A helical minibinder against a Glomeraceae C2 domain-containing protein

The starting design is a 75-residue minibinder that lays two helices across the strands and loops of its target, a C2 domain-containing protein from Glomeraceae (possibly just one domain of it). All structures and outcomes here are computed predictions, untested by experiment.

Target: MTKGTLTVIVVSAKGLKNADDVGKSDPYVRLWVDDVDSQRTTTKVGTLDPIWNETFKFPITHQNKLHFKIWDSDAPEKEGKDDKLASGSIDLKNVFEKGSEEKTHELTHNLGFSKDGVITFKLTFAPSA

Starting design: DEEELRVLLAYFARLHNKLRRILYDLRQAIIAKANSSSGKERKRLQYEIEALIDEAEDIITFIGETYEDIMKALQ

Modelled complex:
Amino acid sequence: MTKGTLTVIVVSAKGLKNADDVGKSDPYVRLWVDDVDSQRTTTKVGTLDPIWNETFKFPITHQNKLHFKIWDSDAPEKEGKDDKLASGSIDLKNVFEKGSEEKTHELTHNLGFSKDGVITFKLTFAPSA
Amino acid sequence: DEEELRVLLAYFARLHNKLRRILYDLRQAIIAKANSSSGKERKRLQYEIEALIDEAEDIITFIGETYEDIMKALQ
């Protein structure tokens, strides 16, 4: 079993679309490798092409995928529920083998789906000593 | 690998128990909403119900992935 520390940089997304209107969104990313600890980026206000460059670390013992969801924060309306803009997962096999990987993932859950909608991660893996 | 199978089976059992707790919490939130006369409290409970459903879907995804991992380890 692969053990160590996965470092994930959530770099950016491009081409996000809001299914309900053509206005701008306040996106953030929630990411996780198992059921215990999810982590999230900050919210980028008023953009469909957010740049985060935010770093997260996950301990790896048996996990083999990074899962993510991209949400539109409804902060001005506190009673509203955040809308999910996209979701997906990244297989970690390559980063475990190569030590690092830059992955640009096509977004498939956006109702305004376009071939140009993407999210970019930079992954590194440090095996346990 | 026997150690890998033990880890995956323990994880599978934990996911199963977590889903049962989510379903319990979901039932309690639905009952609380049905008994609430406050519009604000009912809206808060509706958000909680929707969040619990989303969490359950995530757990179900992990269960399926863990099952696949178990089947691979048995080969």

The binder's first helix runs past target loop residues Met1, His62 and Asp35. Its second helix stretches from the target's Glu79–Lys81 loop, over strand residues Lys69, Trp32 and His67, to Asn64. Every change below is in the binder.

The first candidate combines K43N and E50Q on the second helix, where Lys43 forms a salt bridge with target Glu79 and Glu50 rests against target Lys81. For predicted binding, the pair is about neutral and is not kept. Neither amide holds a lasting contact, which suggests the original contacts contribute little.

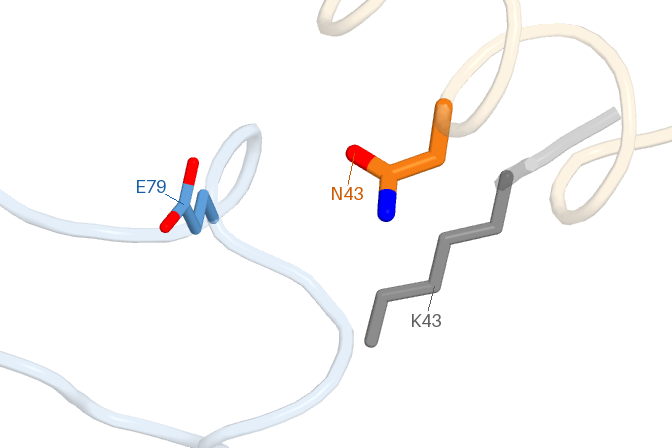
K43N beside target Glu79, with the old side chain gray, the new one orange and target residues blue. Throughout, dashed lines are the polar contacts of just the one model drawn; the description keeps to bonds found in a majority of the models.

Next come Y47A and A51R. Binder Tyr47 hydrogen-bonds to the backbone of target Glu79 and Gly80, while Ala51 grazes target Lys81. The likely effect is that binding gets neither stronger nor weaker. Ala47 only brushes Glu79, Arg51 finds no regular partner and the binder's Lys43 bridge goes, so this grip on the loop appears dispensable.

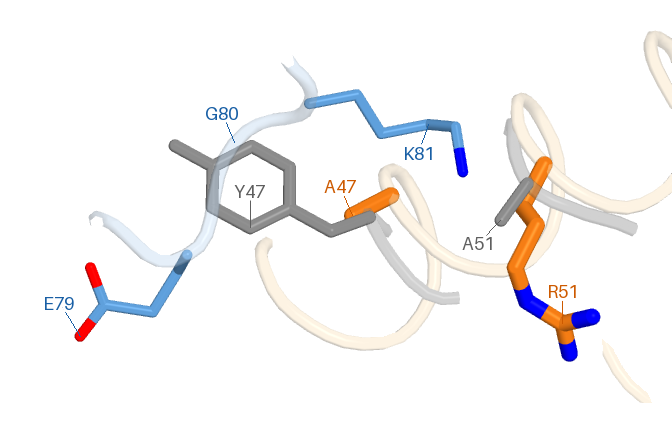
Y47A and A51R near target Glu79, Gly80 and Lys81.

L15F and E50D alter Leu15, which lies against target Asp35 from the first helix, and Glu50, beside target Lys81. This candidate and the starting design are predicted to bind about equally. Phe15 keeps the Asp35 contact, while Asp50 lets go and the Lys43 bridge is lost, apparently at little cost.

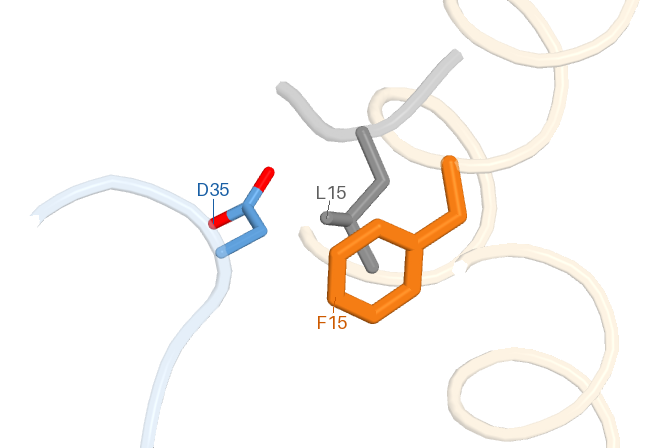
L15F beside target Asp35.

Y11H and R14K replace the first-helix tyrosine against target His62 and the arginine paired with target Asp35. For modelled binding, they are detrimental. The candidate cannot be placed reliably on the target, so contacts cannot say which change is responsible.

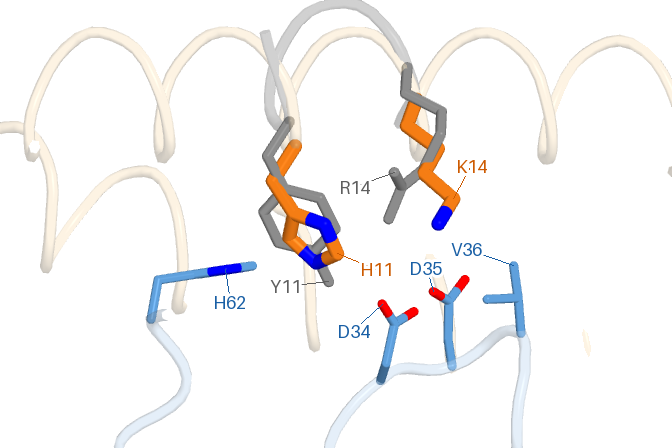
Y11H and R14K near target Asp34, Asp35, Val36 and His62.

Y11W with L15F enlarges the side chains facing target His62 and Asp35. Binding is expected to get much weaker, and no dependable binding geometry emerges. Since L15F is tolerated alongside E50D, I suspect the bulky tryptophan, or crowding between the two new rings.

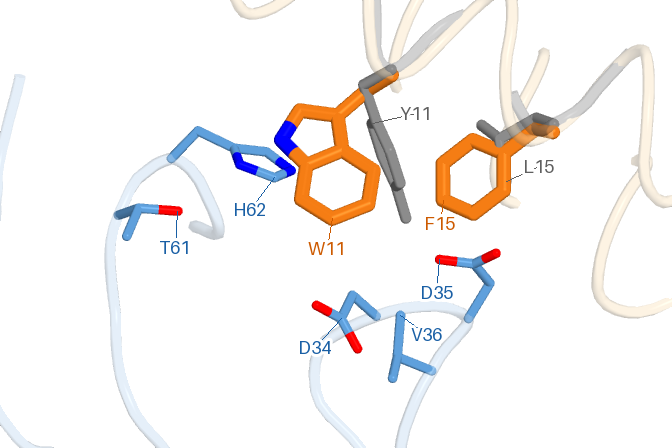
Y11W and L15F, laid onto the earlier pose, near target Asp35 and His62.

E50S and E65Y remove the glutamate beside target Lys81 and the second-helix glutamate hydrogen-bonded to target His67. Against the starting design, this candidate is predicted to bind more weakly. Its placement is uncertain, but earlier tolerance at position 50 points tentatively to E65Y.

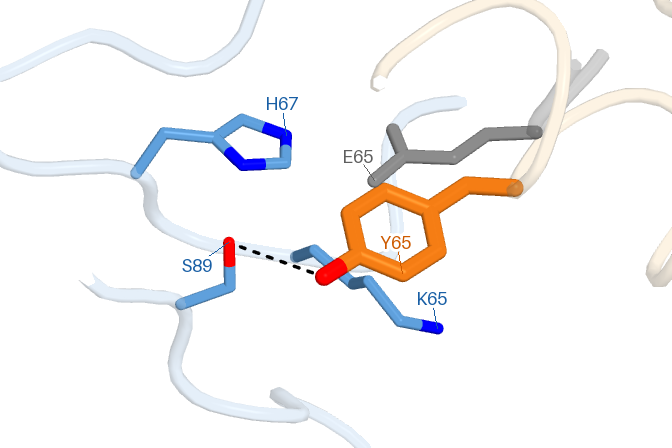
E65Y near target Lys65, His67 and Ser89.

R42K and Y47N change a second-helix arginine with no regular partner and the tyrosine on target Glu79 and Gly80. The computed effect on binding is about neutral. Asn47 just reaches target Lys81 and the binder's Lys43 bridge disappears, again suggesting that this end carries little load.

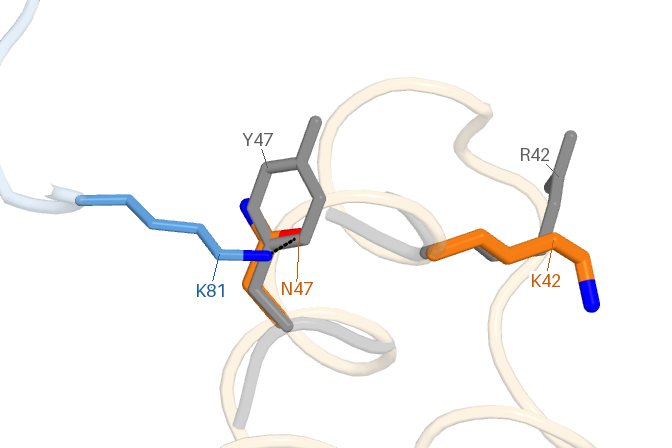
Y47N and R42K with target Lys81, the old binder laid onto the new pose.

E4W and Y11S alter first-helix residues touching target Met1 and His62, respectively. The predicted effect is that binding gets weaker. There is no trustworthy pose to inspect, though serine plausibly cannot cover the surface that the tyrosine ring does.

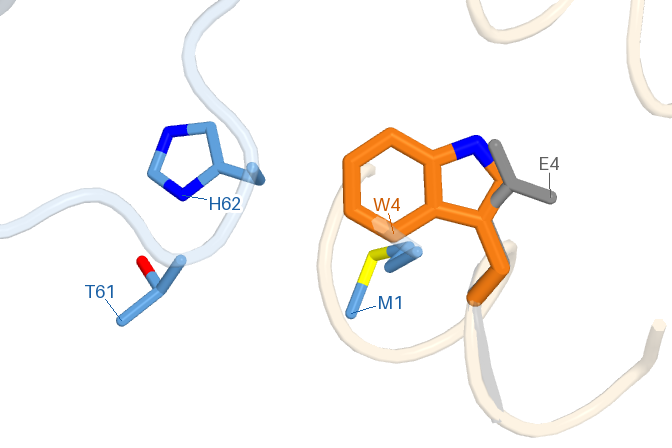
E4W, laid onto the earlier pose, near target Met1, Thr61 and His62.

L15K and E65L put a charge where leucine meets target Asp35 and a hydrocarbon where glutamate bonds to target His67. The candidate is predicted to bind far more weakly than the starting design. Its position is unresolved; leucine's inability to make that hydrogen bond is one possible cause.

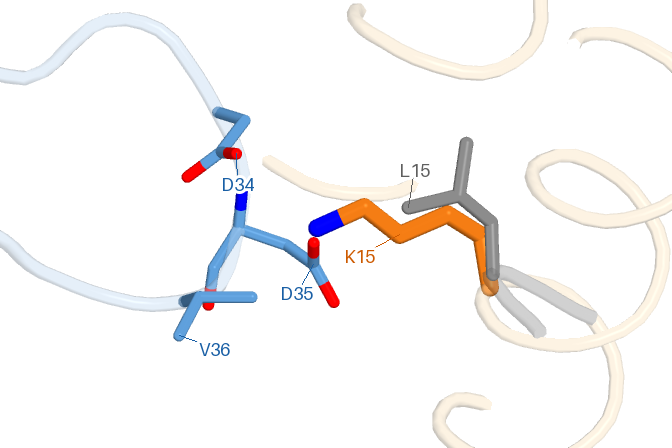
L15K, laid onto the earlier pose, near target Asp34, Asp35 and Val36.

K18Y and E65K replace the first-helix lysine that holds both side chain and backbone of target Asp35, and reverse the charge facing target His67. For predicted binding, they are strongly detrimental, again without a reliable pose. Either lost interaction could matter. The starting design remains the best design so far.

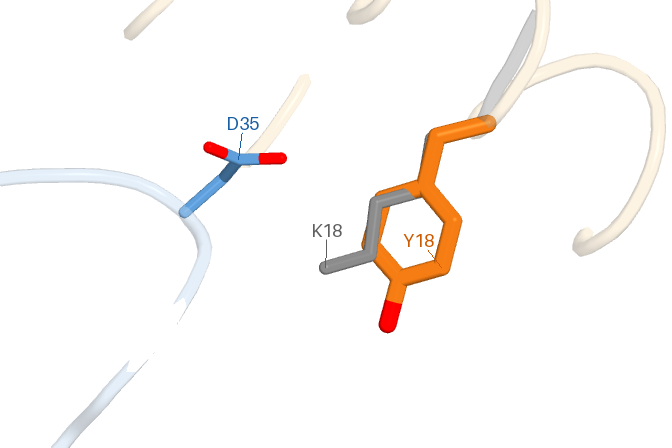
K18Y, laid onto the earlier pose, beside target Asp35.

E48K and F62M both fall on the second helix. Glu48 has no persistent partner, whereas Phe62 lies against target Trp32, Val33, Asp34, Asp35 and His67. Binding is predicted to get much stronger, and both changes are carried forward. Lys48 stays free, and Met62 retains target Trp32, Asp34 and Asp35. Binder Tyr11 now also reaches target Asp34, and binder Asp58 meets target Trp32, though the Lys43 bridge goes. A slimmer side chain may let the helices settle better, but the charge reversal at 48 could contribute too.

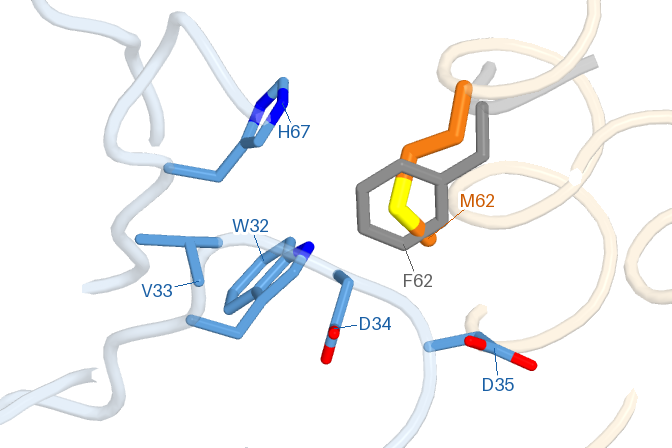
F62M among target Trp32, Val33, Asp34, Asp35 and His67.

V7M and E50D change the first-helix valine against target Met1 and His62, and the glutamate now bridged to target Lys81. Compared with the best design so far, this candidate is expected to bind more weakly. Met7 trades His62 for target Thr61, and the shorter Asp50 touches Lys81 without bridging; either could account for the loss.

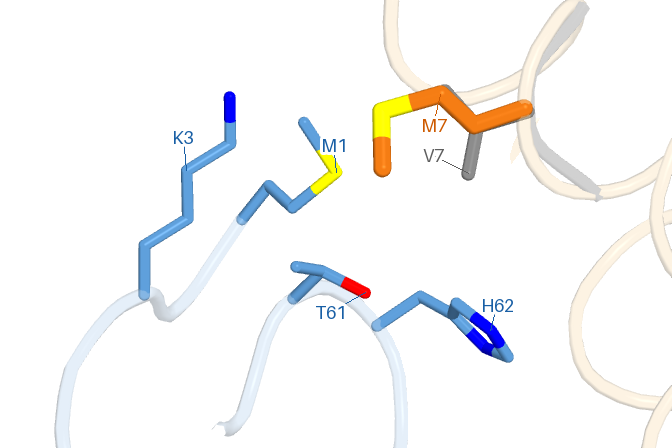
V7M near target Met1, Lys3, Thr61 and His62.

Y11D and D54E replace the ring against target Asp34 and His62 and lengthen the second-helix acid now paired with target Lys69 and Lys84. For modelled binding, the pair is detrimental. Glu54 keeps its bridges and touches target Trp71, and Asp11 hydrogen-bonds to His62. Binder Ile59 gains target Asp35, but Leu15 leaves it, Lys18 loses its backbone bond and Met62 leaves target Trp32. Removing the ring may unseat the central interface.

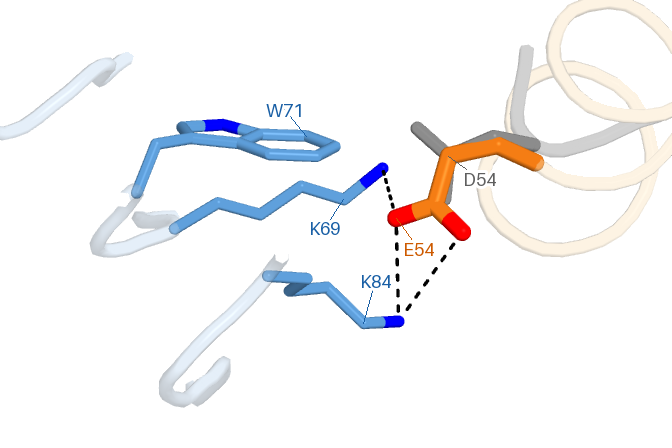
D54E near target Lys69, Trp71 and Lys84.

E4Q and V7P affect residues lying on target Met1, with Val7 also against target His62. The expected effect is weaker binding. Gln4 keeps Met1 and binder Leu8 joins it, but Pro7 hardly reaches it. The lost valine packing, or proline's disturbance of the helix, probably explains this.

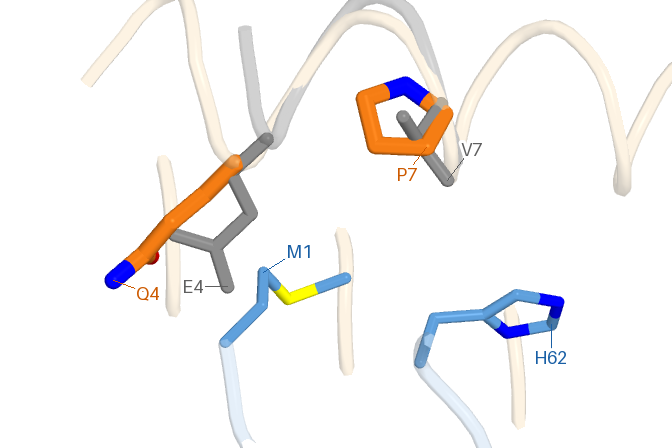
V7P and E4Q near target Met1 and His62.

L15Y and D54S change the leucine on target Asp35 and the acid bridging target Lys69 and Lys84. This candidate is predicted to bind far more weakly than the best design so far. Ser54 offers Lys69 only a hydrogen bond, and Tyr15 bonds to target Asp34. Binder Arg14 switches to Asp34, Lys18 loses its backbone bond and Asp58 comes close to target Asp35. Lost charge pairing and new repulsion are plausible causes.

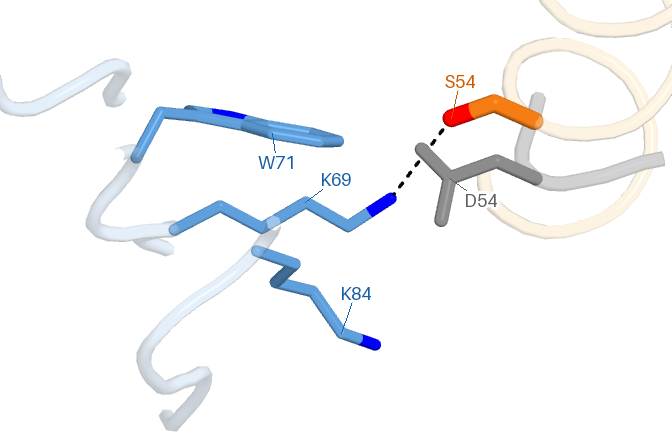
D54S near target Lys69, Trp71 and Lys84.

I59K and E65Q alter a second-helix isoleucine that skims target Asp35 and the glutamate touching target Lys65 and His67. For computed binding, they are strongly detrimental. Lys59 meets Asp35 without a salt bridge, and Gln65 keeps Lys65 but loses the His67 bond. Binder Tyr11 also leaves target Asp34 and Lys18 loses its backbone bond, suggesting a disturbed fit at the acidic loop.

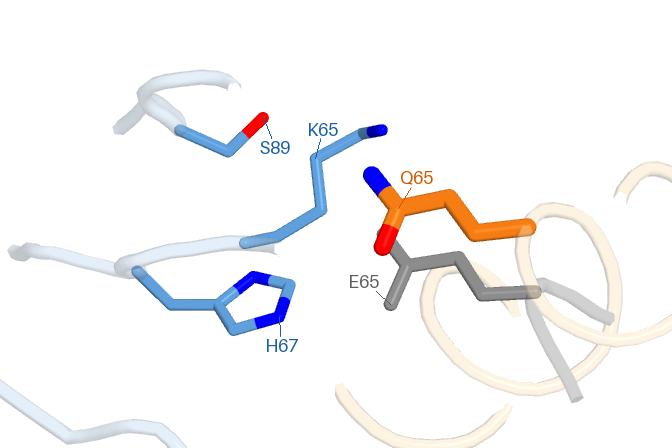
E65Q near target Lys65, His67 and Ser89.

E4M and V7K return to the residues over target Met1 and His62. Binding is expected to get much weaker. Met4 spreads across target Met1, Thr61 and His62, but Lys7 sits near target Lys3, and binder Met62 loses target Trp32. Repulsion and lost packing probably outweigh the methionine's added contacts.

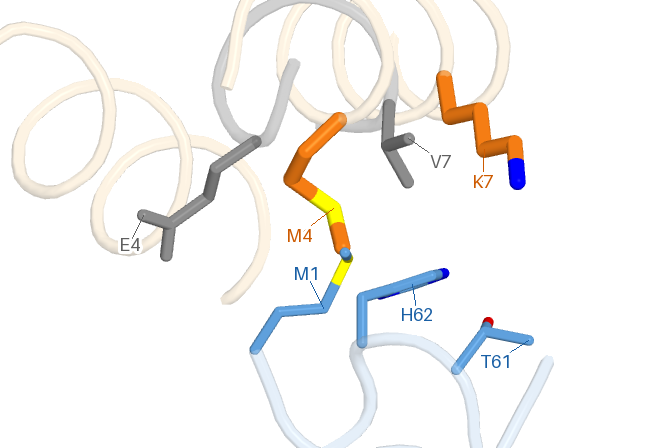
E4M and V7K near target Met1, Thr61 and His62.

E55Q and M62L change a second-helix glutamate with no regular partner and the methionine on target Trp32, Asp34 and Asp35. Against the best design so far, this candidate is predicted to bind more tightly, and both changes are kept. Gln55 stays free and Leu62 touches only Asp34 and Asp35, so contacts do not explain the gain. Leucine's lower flexibility or the removal of a negative charge might help.

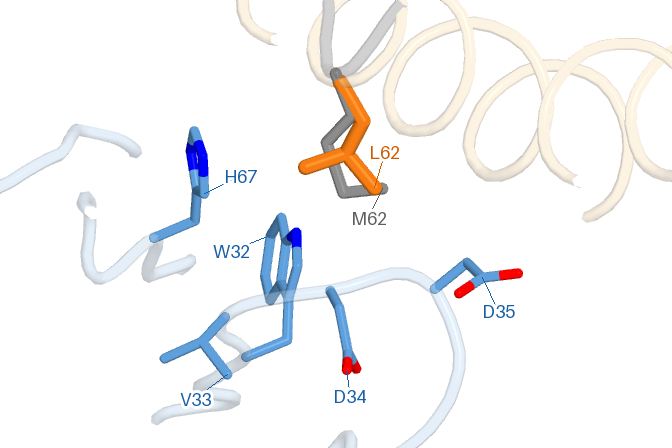
M62L among target Trp32, Val33, Asp34, Asp35 and His67.

L15Y and D69Y replace the leucine against target Asp35 and the second-helix aspartate hydrogen-bonded to target Asn64. For predicted binding, they are detrimental. Each tyrosine touches its predecessor's partner, but the Asn64 bond is gone, and binder Tyr11 and Tyr47 lose their packing with target Asp34 and Glu79, respectively. The extra bulk may shift the fit.

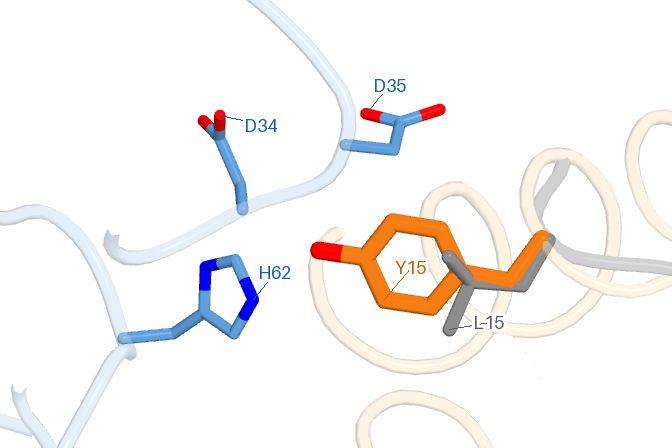
L15Y near target Asp34, Asp35 and His62.

The best design overall carries E48K, E55Q and F62L. It is predicted to bind far better than the start, with a confidently modelled interface.

Final design: DEEELRVLLAYFARLHNKLRRILYDLRQAIIAKANSSSGKERKRLQYKIEALIDQAEDIITLIGETYEDIMKALQ

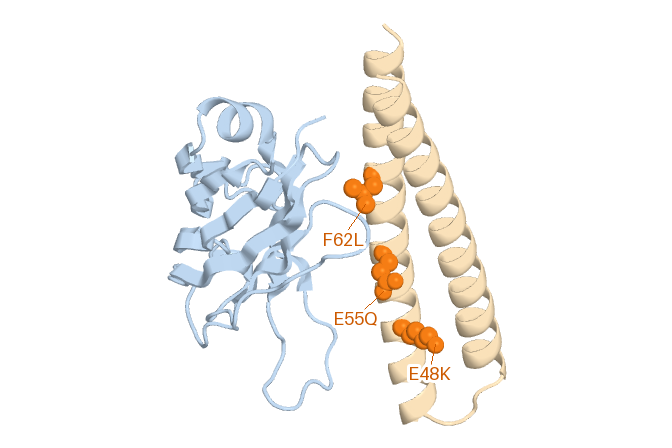
The final complex, target pale blue and binder pale orange, with side chains that differ from the start as orange spheres.

The predictions favor a binder centered on the target's Asp34–Asp35 loop, with positive Arg14 and Lys18 facing it and Tyr11, Leu15, Ile59 and an aliphatic residue at 62 fitted around it. Leucine fills that position in the best design, alongside lysine and glutamine in place of the noncontacting acids at 48 and 55. Because changes come in pairs, individual credit remains an inference.

Around that center, they favor compact Val7 against target Met1 and His62, acids at 54 and 58 facing target Lys69, and Glu65 and Asp69 hydrogen-bonding to target His67 and Asn64. Binder positions 42, 43, 47, 50 and 51 look permissive, at least in the starting design. The predictions argue against replacing Tyr11 or Glu65, against lysine at 7 or 59, proline at 7 or tyrosine at 15, and against removing the charge at 54.